# Substitutions in a nanobody designed against a MoaD/ThiS family protein

The target was a MoaD/ThiS family protein from Thermodesulfobacteriota.

Target sequence: MKIRTHAPLDKIMGPAKELTFQTPIPLSDLLRFLMEETPELKPYAGFRPGDVQPYGLLVWRGGKLLTLSDVVNPMDELEMIPMVAGG

Starting nanobody (numbered sequentially along the chain): QVQLVESGGGLVQTGDSLRLSCAASGRTSSLVYMGWFRQAPGKERELVAAINLRVGITYYADFAKGRFTISRDNAKNMLYLRMSSLKPEDTAVYYCAAKDYPGPARKPEDYDYWGQGTQVTVSS

The predicted pose of the binder on its target:
């Protein structure tokens, strides 16, 4: 999996991240993993039980906006775009 | 409170395949990462591969990419390392390691539980 990031996430987790796994996982599990490795992501990637979307982040796959329950695959290429609340 | 026991090491020839196993016992449900490290004579212990037990995300050292595969069986508390296309440079003691909290998992100092090691020797 390749993840491209947009400012300011590029300063927090780098402009790109490569992850290797064999079994597809929900986007919620991917984000929880990323927040555990990089706590500074919590304001963007955080969510509550039952949320459809993370609080401050849009996750795109091939021009499609993903939800927290969508499954991500090992060969996916994702874009992570911070939501500009009030700015 | 976690014990790790490696097995499957031995003497093999260049080009052979070998599968290492690590049996975990004790409070294994709290484990977050497991990994394989190796130490050749006169060298420091180095990462071979690691896996996050919750999501299955893996990390590989550059020398392991394309040749080695880490996998786990959470139900049996087993960690595996399948090594293929073995070279004399892969000769080392291989260690199973585990940690029960999130965070960095690529260095020996990131892990708290260790097995005794299993010797792998690859002859020409």
């Amino acid at each position: 999996m390749k993840i491209r990031t947009h400012a300011p996430l590029d300063k927090i987790m780098g402009p790109a991240k490569e992850l290797t796994f064999q079994t597809p996982i929900p986007l919620s599990d991917l984000l929880r993993f990323l927040m555990e490795e990089t706590p500074e992501l919590k304001p963007y990637a955080g969510f509550r039980p039952g949320d459809v979307q993370p609080y401050g982040l849009l996750v795109w796959r091939g021009g499609k906006l993903l939800t927290l329950s969508d499954v991500v695959n090992p060969m996916d290429e994702l874009e992570m775009i911070p939501m500009v609340a009030g700015g | 409170q976690v014990q790790l026991v490696e097995s499957g090491g031995g003497l093999v020839q260049t080009g052979d395949s070998l599968r290492l196993s690590c049996a975990a016992s004790g409070r294994t449900s709290s484990l977050v990462y497991m990994g394989w490290f190796r130490q050749a004579p006169g060298k420091e212990r180095e990462l071979v591969a690691a896996i996050n037990l919750r999501v299955g995300i893996t990390y590989y050292a550059d020398f392991a990419k394309g040749r080695f595969t880490i996998s786990r069986d959470n139900a049996k508390n087993m960690l595996y390392l399948r090594m293929s296309s073995l070279k004399p440079e892969d000769t080392a003691v291989y260690y199973c390691a585990a940690k029960d909290y999130p965070g960095p998992a690529r260095k020996p100092e990131d892990y708290d539980y260790w097995g005794q090691g299993t010797q792998v020797t690859v002859s020409s």

All structures and binding effects described here were computed rather than measured, and would need testing by experiment.

## 1. Ile57Leu

Ile57, in the binder's CDR2, rested against target Leu19, Phe21 and Phe33. With Ile57Leu, predicted affinity was much lower, and the parent sequence was retained. The mutant could not be placed reliably on the target. Since leucine matches isoleucine in size and hydrophobicity, this patch probably depends on side-chain shape, including branching at the β-carbon.

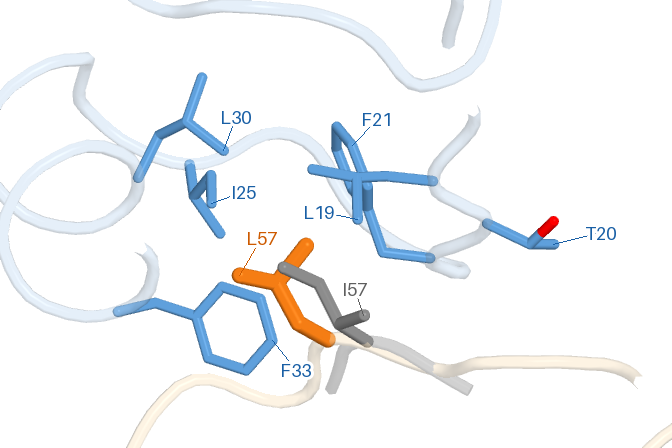
Ile57Leu near target Leu19, Phe21 and Phe33, with the old side chain in gray, the new one in orange and target residues in blue. In every panel, a dashed line is a polar contact in that particular model; the text goes by what most predictions agree on, which may be fewer bonds.

## 2. Pro104Arg

Pro104Arg replaced a CDR3 proline that had no consistent contact with the target. Predicted binding was essentially unchanged, and the substitution was not kept. Arginine found no lasting partner either, which may explain why the added charge mattered little.

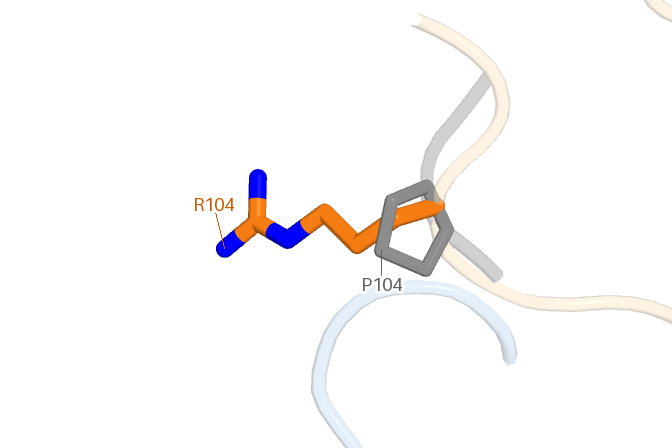
Pro104Arg, with no target residue close enough to be drawn.

## 3. Thr58Leu

Thr58 in CDR2 hydrogen-bonded to the backbone of target Thr20 through its own backbone and its hydroxyl. The predicted effect of Thr58Leu was about neutral, so the parent sequence stood. Leucine preserved the backbone pairing and lay against Thr20, and this packing may have offset the lost hydroxyl bond.

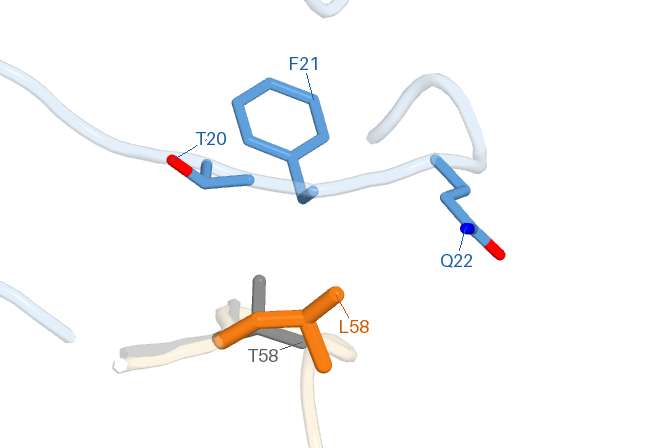
Thr58Leu beside target Thr20, Phe21 and Gln22.

## 4. Asn52Met/Thr58His

Asn52Met/Thr58His altered CDR2 where Asn52 contacted target Phe33 and Thr58 bonded to target Thr20. The mutant was expected to be a much weaker binder and was discarded. No dependable bound arrangement emerged. The longer methionine may have crowded Phe33, but its effect could not be separated from that of histidine.

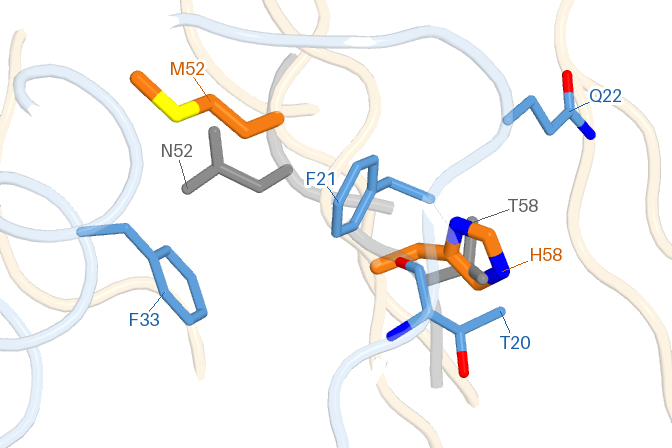
Asn52Met/Thr58His with target Thr20, Phe21, Gln22 and Phe33.

## 5. Thr58Met

Thr58Met exchanged the CDR2 threonine that hydrogen-bonded to target Thr20 for a long, flexible, nonpolar residue. Predicted affinity was higher, and this mutant became the parent sequence. Met58 kept the backbone bond and extended along target Thr20, Phe21 and Gln22. Leucine had packed against Thr20 alone, so the benefit probably came from methionine's reach more than from hydrophobicity as such.

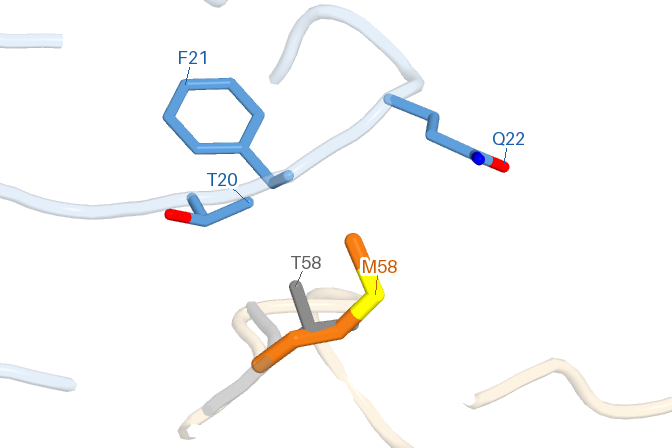
Thr58Met beside target Thr20, Phe21 and Gln22.

## 6. Val55Ile

Val55Ile enlarged a CDR2 side chain that sat against target Ile25, Asp29 and Phe33. Predicted binding was reduced, and valine was retained. Ile55 still met Ile25 and Phe33 but no longer Asp29, suggesting that the extra carbon disturbed an already close fit.

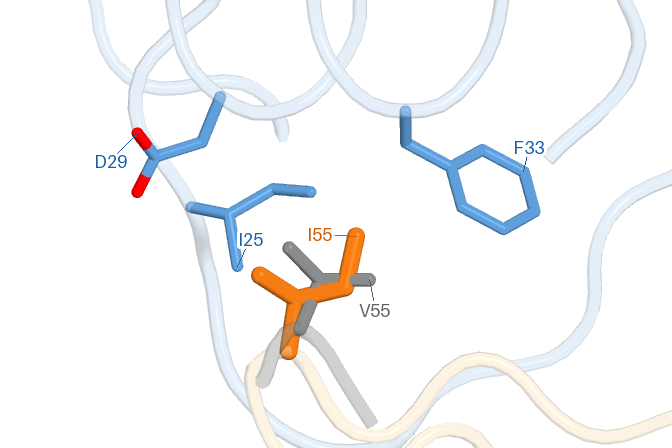
Val55Ile with target Ile25, Asp29 and Phe33.

## 7. Tyr59Asn

Tyr59 in CDR2 hydrogen-bonded to target Glu37. Tyr59Asn had a negative predicted effect and was not carried forward. Asparagine also bonded to Glu37, but the neighbouring binder residue Met58 lost contact with target Phe21. The aromatic ring may have helped position this segment in a way that a small amide could not.

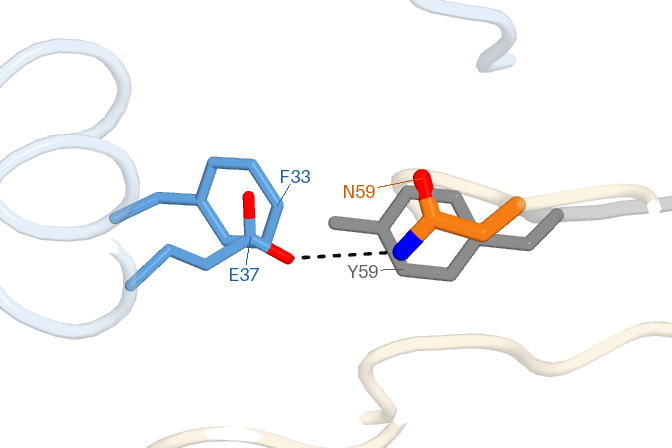
Tyr59Asn near target Phe33 and Glu37.

## 8. Tyr33Arg/Ile57Trp

In the parent sequence, binder Tyr33 in CDR1 grazed target Phe33 and Glu37, while Ile57 occupied the patch formed by target Leu19, Phe21 and Phe33. Tyr33Arg/Ile57Trp greatly reduced predicted binding and was rejected. Its position on the target was too uncertain to assign contacts. Tryptophan was plausibly too bulky for a site that had not tolerated even leucine, although arginine may also have contributed.

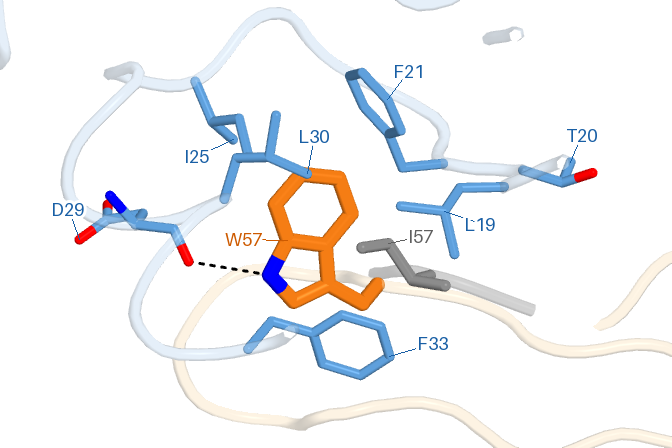
Ile57Trp among target residues including Leu19, Phe21 and Phe33.

## 9. Tyr59His/Pro104Lys

Tyr59His/Pro104Lys replaced the CDR2 tyrosine bonded to target Glu37 and the CDR3 proline that lacked a regular partner. This mutant was expected to be a stronger binder, and both substitutions entered the parent sequence. His59 maintained the hydrogen bond, and Lys104 came into marginal contact with the same glutamate. Histidine preserves an aromatic ring, and lysine may complement the acidic target helix, but neither substitution was tested alone.

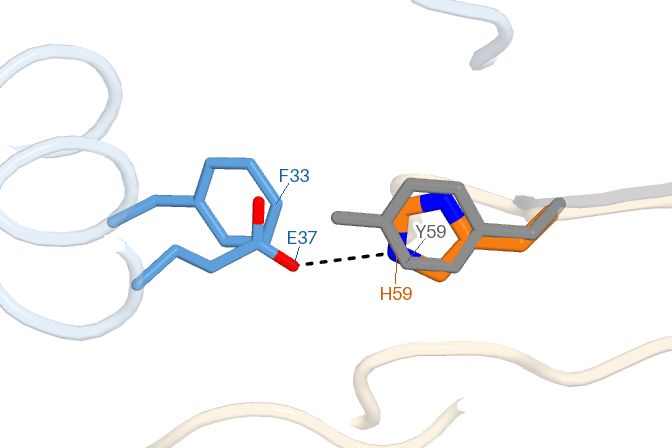
Tyr59His near target Phe33 and Glu37.

## 10. Gly56Tyr/Pro102Asn

Gly56 in CDR2 lay just within reach of target Thr20 and Phe21, and Pro102 in CDR3 leaned on target Glu36. The predicted effect of Gly56Tyr/Pro102Asn was strongly negative, and neither substitution was kept. The new residues had the same partners as the old, but Met58 lost its packing against target Phe21 and His59 its bond to target Glu37. Glycine and proline both have unusual backbone preferences, so replacing either could have distorted a binding loop.

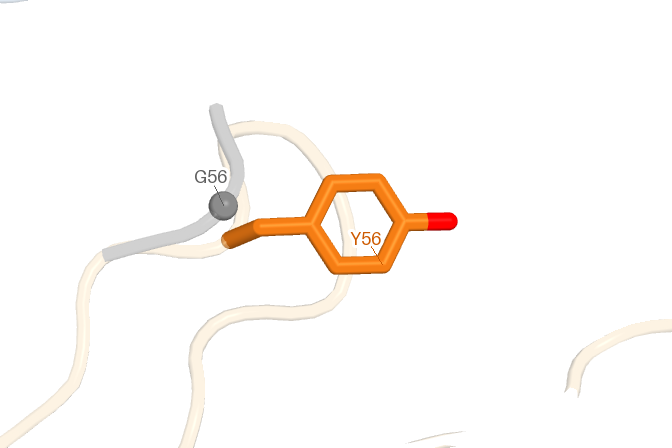
Gly56Tyr, with no target residue near enough to be shown.

## 11. Met58Thr/Lys104Arg

Met58 paired with the backbone of target Thr20 and lay against Thr20 and Phe21, while Lys104 brushed target Glu37. Met58Thr/Lys104Arg gave a much lower predicted affinity and was dropped. Threonine kept the backbone pairing and regained its hydroxyl bond but lacked methionine's packing, and Arg104 made no persistent contact. In light of mutant 5, losing methionine probably explained part of the decline; arginine's share was unresolved.

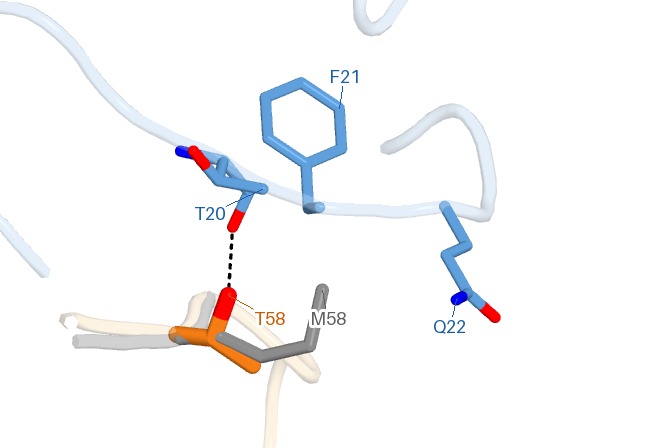
Met58Thr beside target Thr20, Phe21 and Gln22.

## 12. Gly103Glu

Gly103Glu added an acidic side chain in CDR3, where glycine lightly contacted target Glu36 and Glu37. The mutant was expected to be a weaker binder, so glycine stayed. Glu103 retained only a glancing contact with Glu36. Repulsion from the target glutamates was a likely cause, perhaps together with lost backbone freedom.

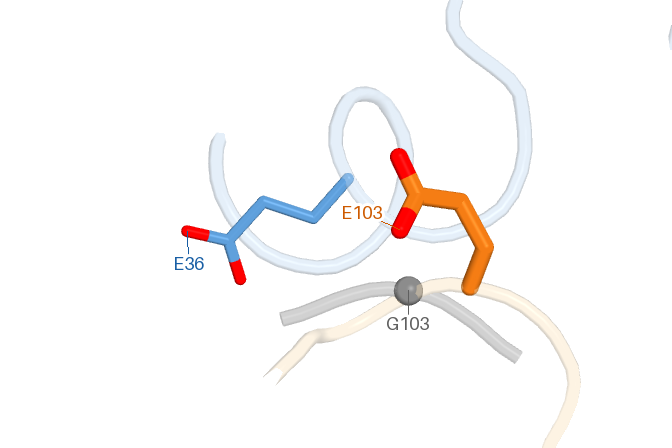
Gly103Glu near target Glu36.

## 13. Val55Ala

Val55Ala shortened the CDR2 side chain seated against target Ile25, Asp29 and Phe33. Predicted affinity was lower, and the parent sequence was kept. Alanine only skimmed Ile25 and Phe33, while binder Met58 traded contact with target Phe21 for Gln22. Taken with Val55Ile, this suggested that the site suits a residue of about valine's size.

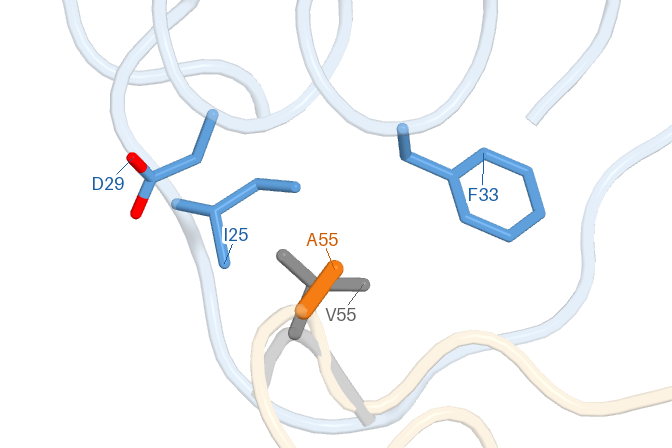
Val55Ala with target Ile25, Asp29 and Phe33.

## 14. Ile57Val

Ile57Val removed a carbon from the CDR2 residue covering target Leu19, Phe21 and Phe33. The predicted effect was negative, and isoleucine was retained. Val57 contacted Phe21 and Phe33 but not Leu19, and binder Met58 picked up target Gln22. Valine presumably filled the patch less completely, while its β-branch may explain why it was less damaging than leucine had been.

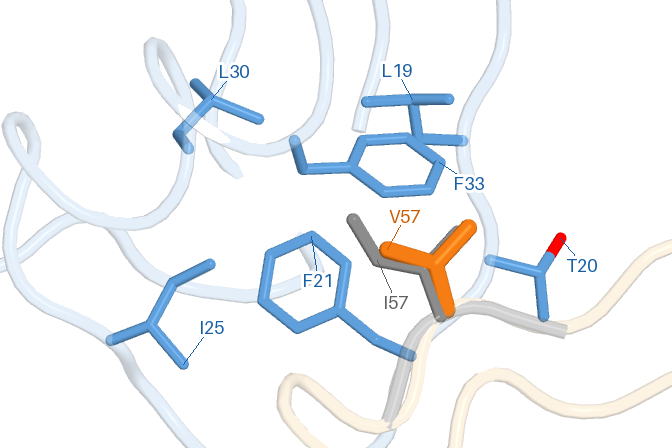
Ile57Val among target residues including Leu19, Phe21 and Phe33.

## 15. Lys99Arg

Lys99Arg conserved the positive charge of a CDR3 residue with no sustained target contact. Predicted binding was improved, and the mutant became the parent sequence. Arg99 did not engage the target steadily either. Elsewhere, Lys104 settled against target Glu37 and His59 lost its hydrogen bond to that residue. These contacts did not clearly explain the gain, although an indirect effect on CDR3 conformation was possible.

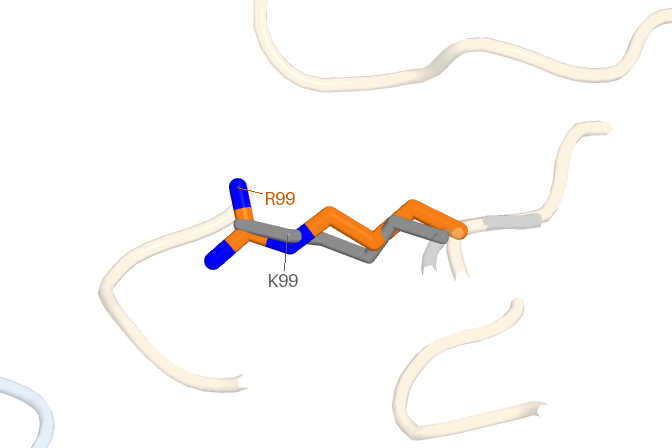
Lys99Arg, with no target residue close enough to appear.

## 16. Ile57Asn/Pro102Tyr

Ile57Asn/Pro102Tyr changed the CDR2 contact with target Leu19, Phe21 and Phe33 together with the CDR3 contact with target Glu36. Predicted binding was sharply reduced, and the mutant was set aside. No trustworthy model of the complex was obtained. A polar amide would probably suit the hydrophobic patch poorly, though the bulk of Tyr102 could have added to the loss.

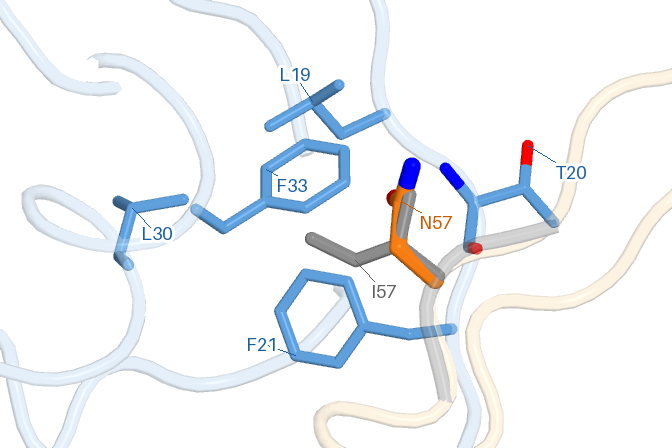
Ile57Asn overlaid on the parent's pose, with target residues including Leu19, Phe21 and Phe33.

## 17. Tyr33Phe/Gly56Leu

Binder Tyr33 in CDR1 hydrogen-bonded to target Glu37 in this parent sequence, and Gly56 in CDR2 grazed target Thr20 and Phe21. Tyr33Phe/Gly56Leu was expected to be a far weaker binder and was not adopted. Lacking the hydroxyl, the new phenylalanine lost the bond and only brushed the target's Phe33, while Leu56 gained no contacts. Either the missing bond or backbone strain from replacing glycine could have been responsible.

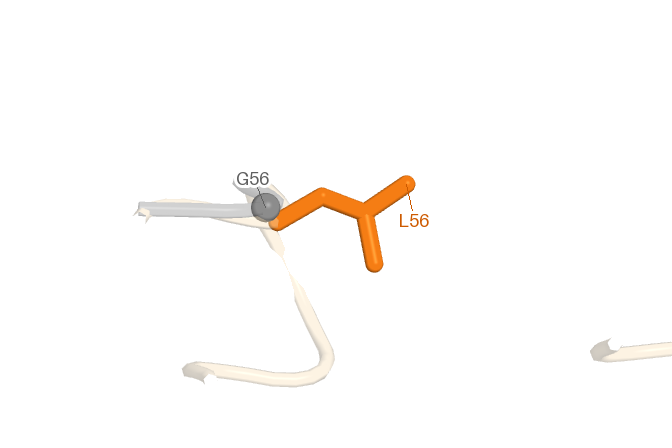
Gly56Leu, with no target residue near enough to be drawn.

## 18. Ile57Val/Met58Ser

In CDR2, Ile57 met target Leu19, Phe21 and Phe33, and Met58 ran along target Thr20, Phe21 and Gln22. For Ile57Val/Met58Ser, predicted affinity was lower, and the parent sequence stood. Val57 here reached the same residues as isoleucine. Ser58 kept the backbone pairing and added a hydroxyl bond to the Thr20 backbone, but lost methionine's packing. Reduced nonpolar surface at either position was the likely cause.

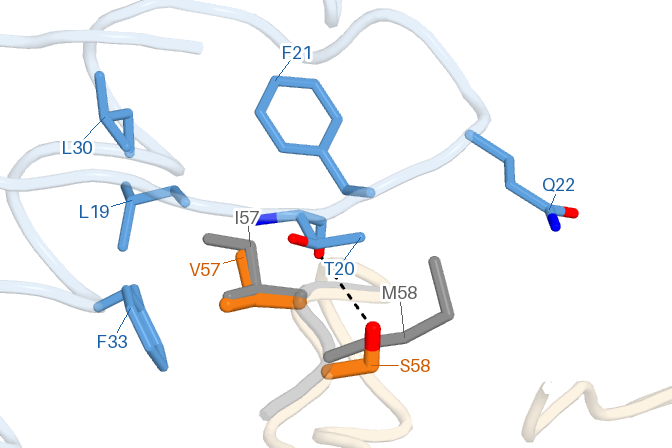
Ile57Val/Met58Ser with target Leu19, Thr20, Phe21, Gln22, Leu30 and Phe33.

## Final design and target preferences

The best design was mutant 15, which carried Thr58Met/Tyr59His/Lys99Arg/Pro104Lys and had a much higher predicted affinity than the starting nanobody.

Final sequence: QVQLVESGGGLVQTGDSLRLSCAASGRTSSLVYMGWFRQAPGKERELVAAINLRVGIMHYADFAKGRFTISRDNAKNMLYLRMSSLKPEDTAVYYCAARDYPGKARKPEDYDYWGQGTQVTVSS

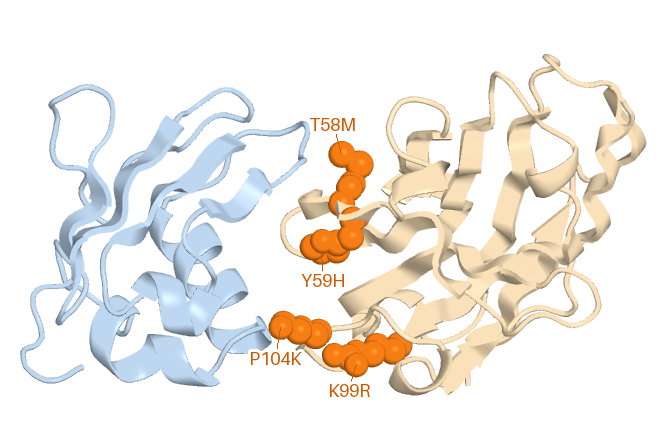
The final complex, with the target in pale blue, the binder in pale orange and the side chains that differ from the start as orange spheres.

The predictions favored a CDR2 closely fitted to the target's hydrophobic surface. Binder position 57 did best with isoleucine against target Leu19, Phe21 and Phe33, and position 55 with valine against target Ile25, Asp29 and Phe33. At position 58, methionine combined backbone pairing to target Thr20 with packing that reached Phe21 and Gln22. Binder Asn52 also contacted target Phe33.

Around the target's acidic Glu36 and Glu37, the favored design presented hydrogen-bond donors and positive charge. Binder Arg54 formed a salt bridge with Glu36, against which Pro102 rested, while Glu37 received a hydrogen bond from binder Tyr33, packing from Lys104 and a salt bridge from Arg106. Arg54 and Arg106 were never varied, His59 and Lys104 were supported only as a pair, and Arg99 appeared to act indirectly. Added charge was not sufficient in itself, since Pro104Arg was neutral.

The predictions argued against reshaping Ile57, resizing Val55, shortening Met58, and placing asparagine at position 59 or glutamate at position 103. They also favored keeping Tyr33, Asn52, Gly56 and Pro102, with less certainty because these binder residues were changed only in double mutants.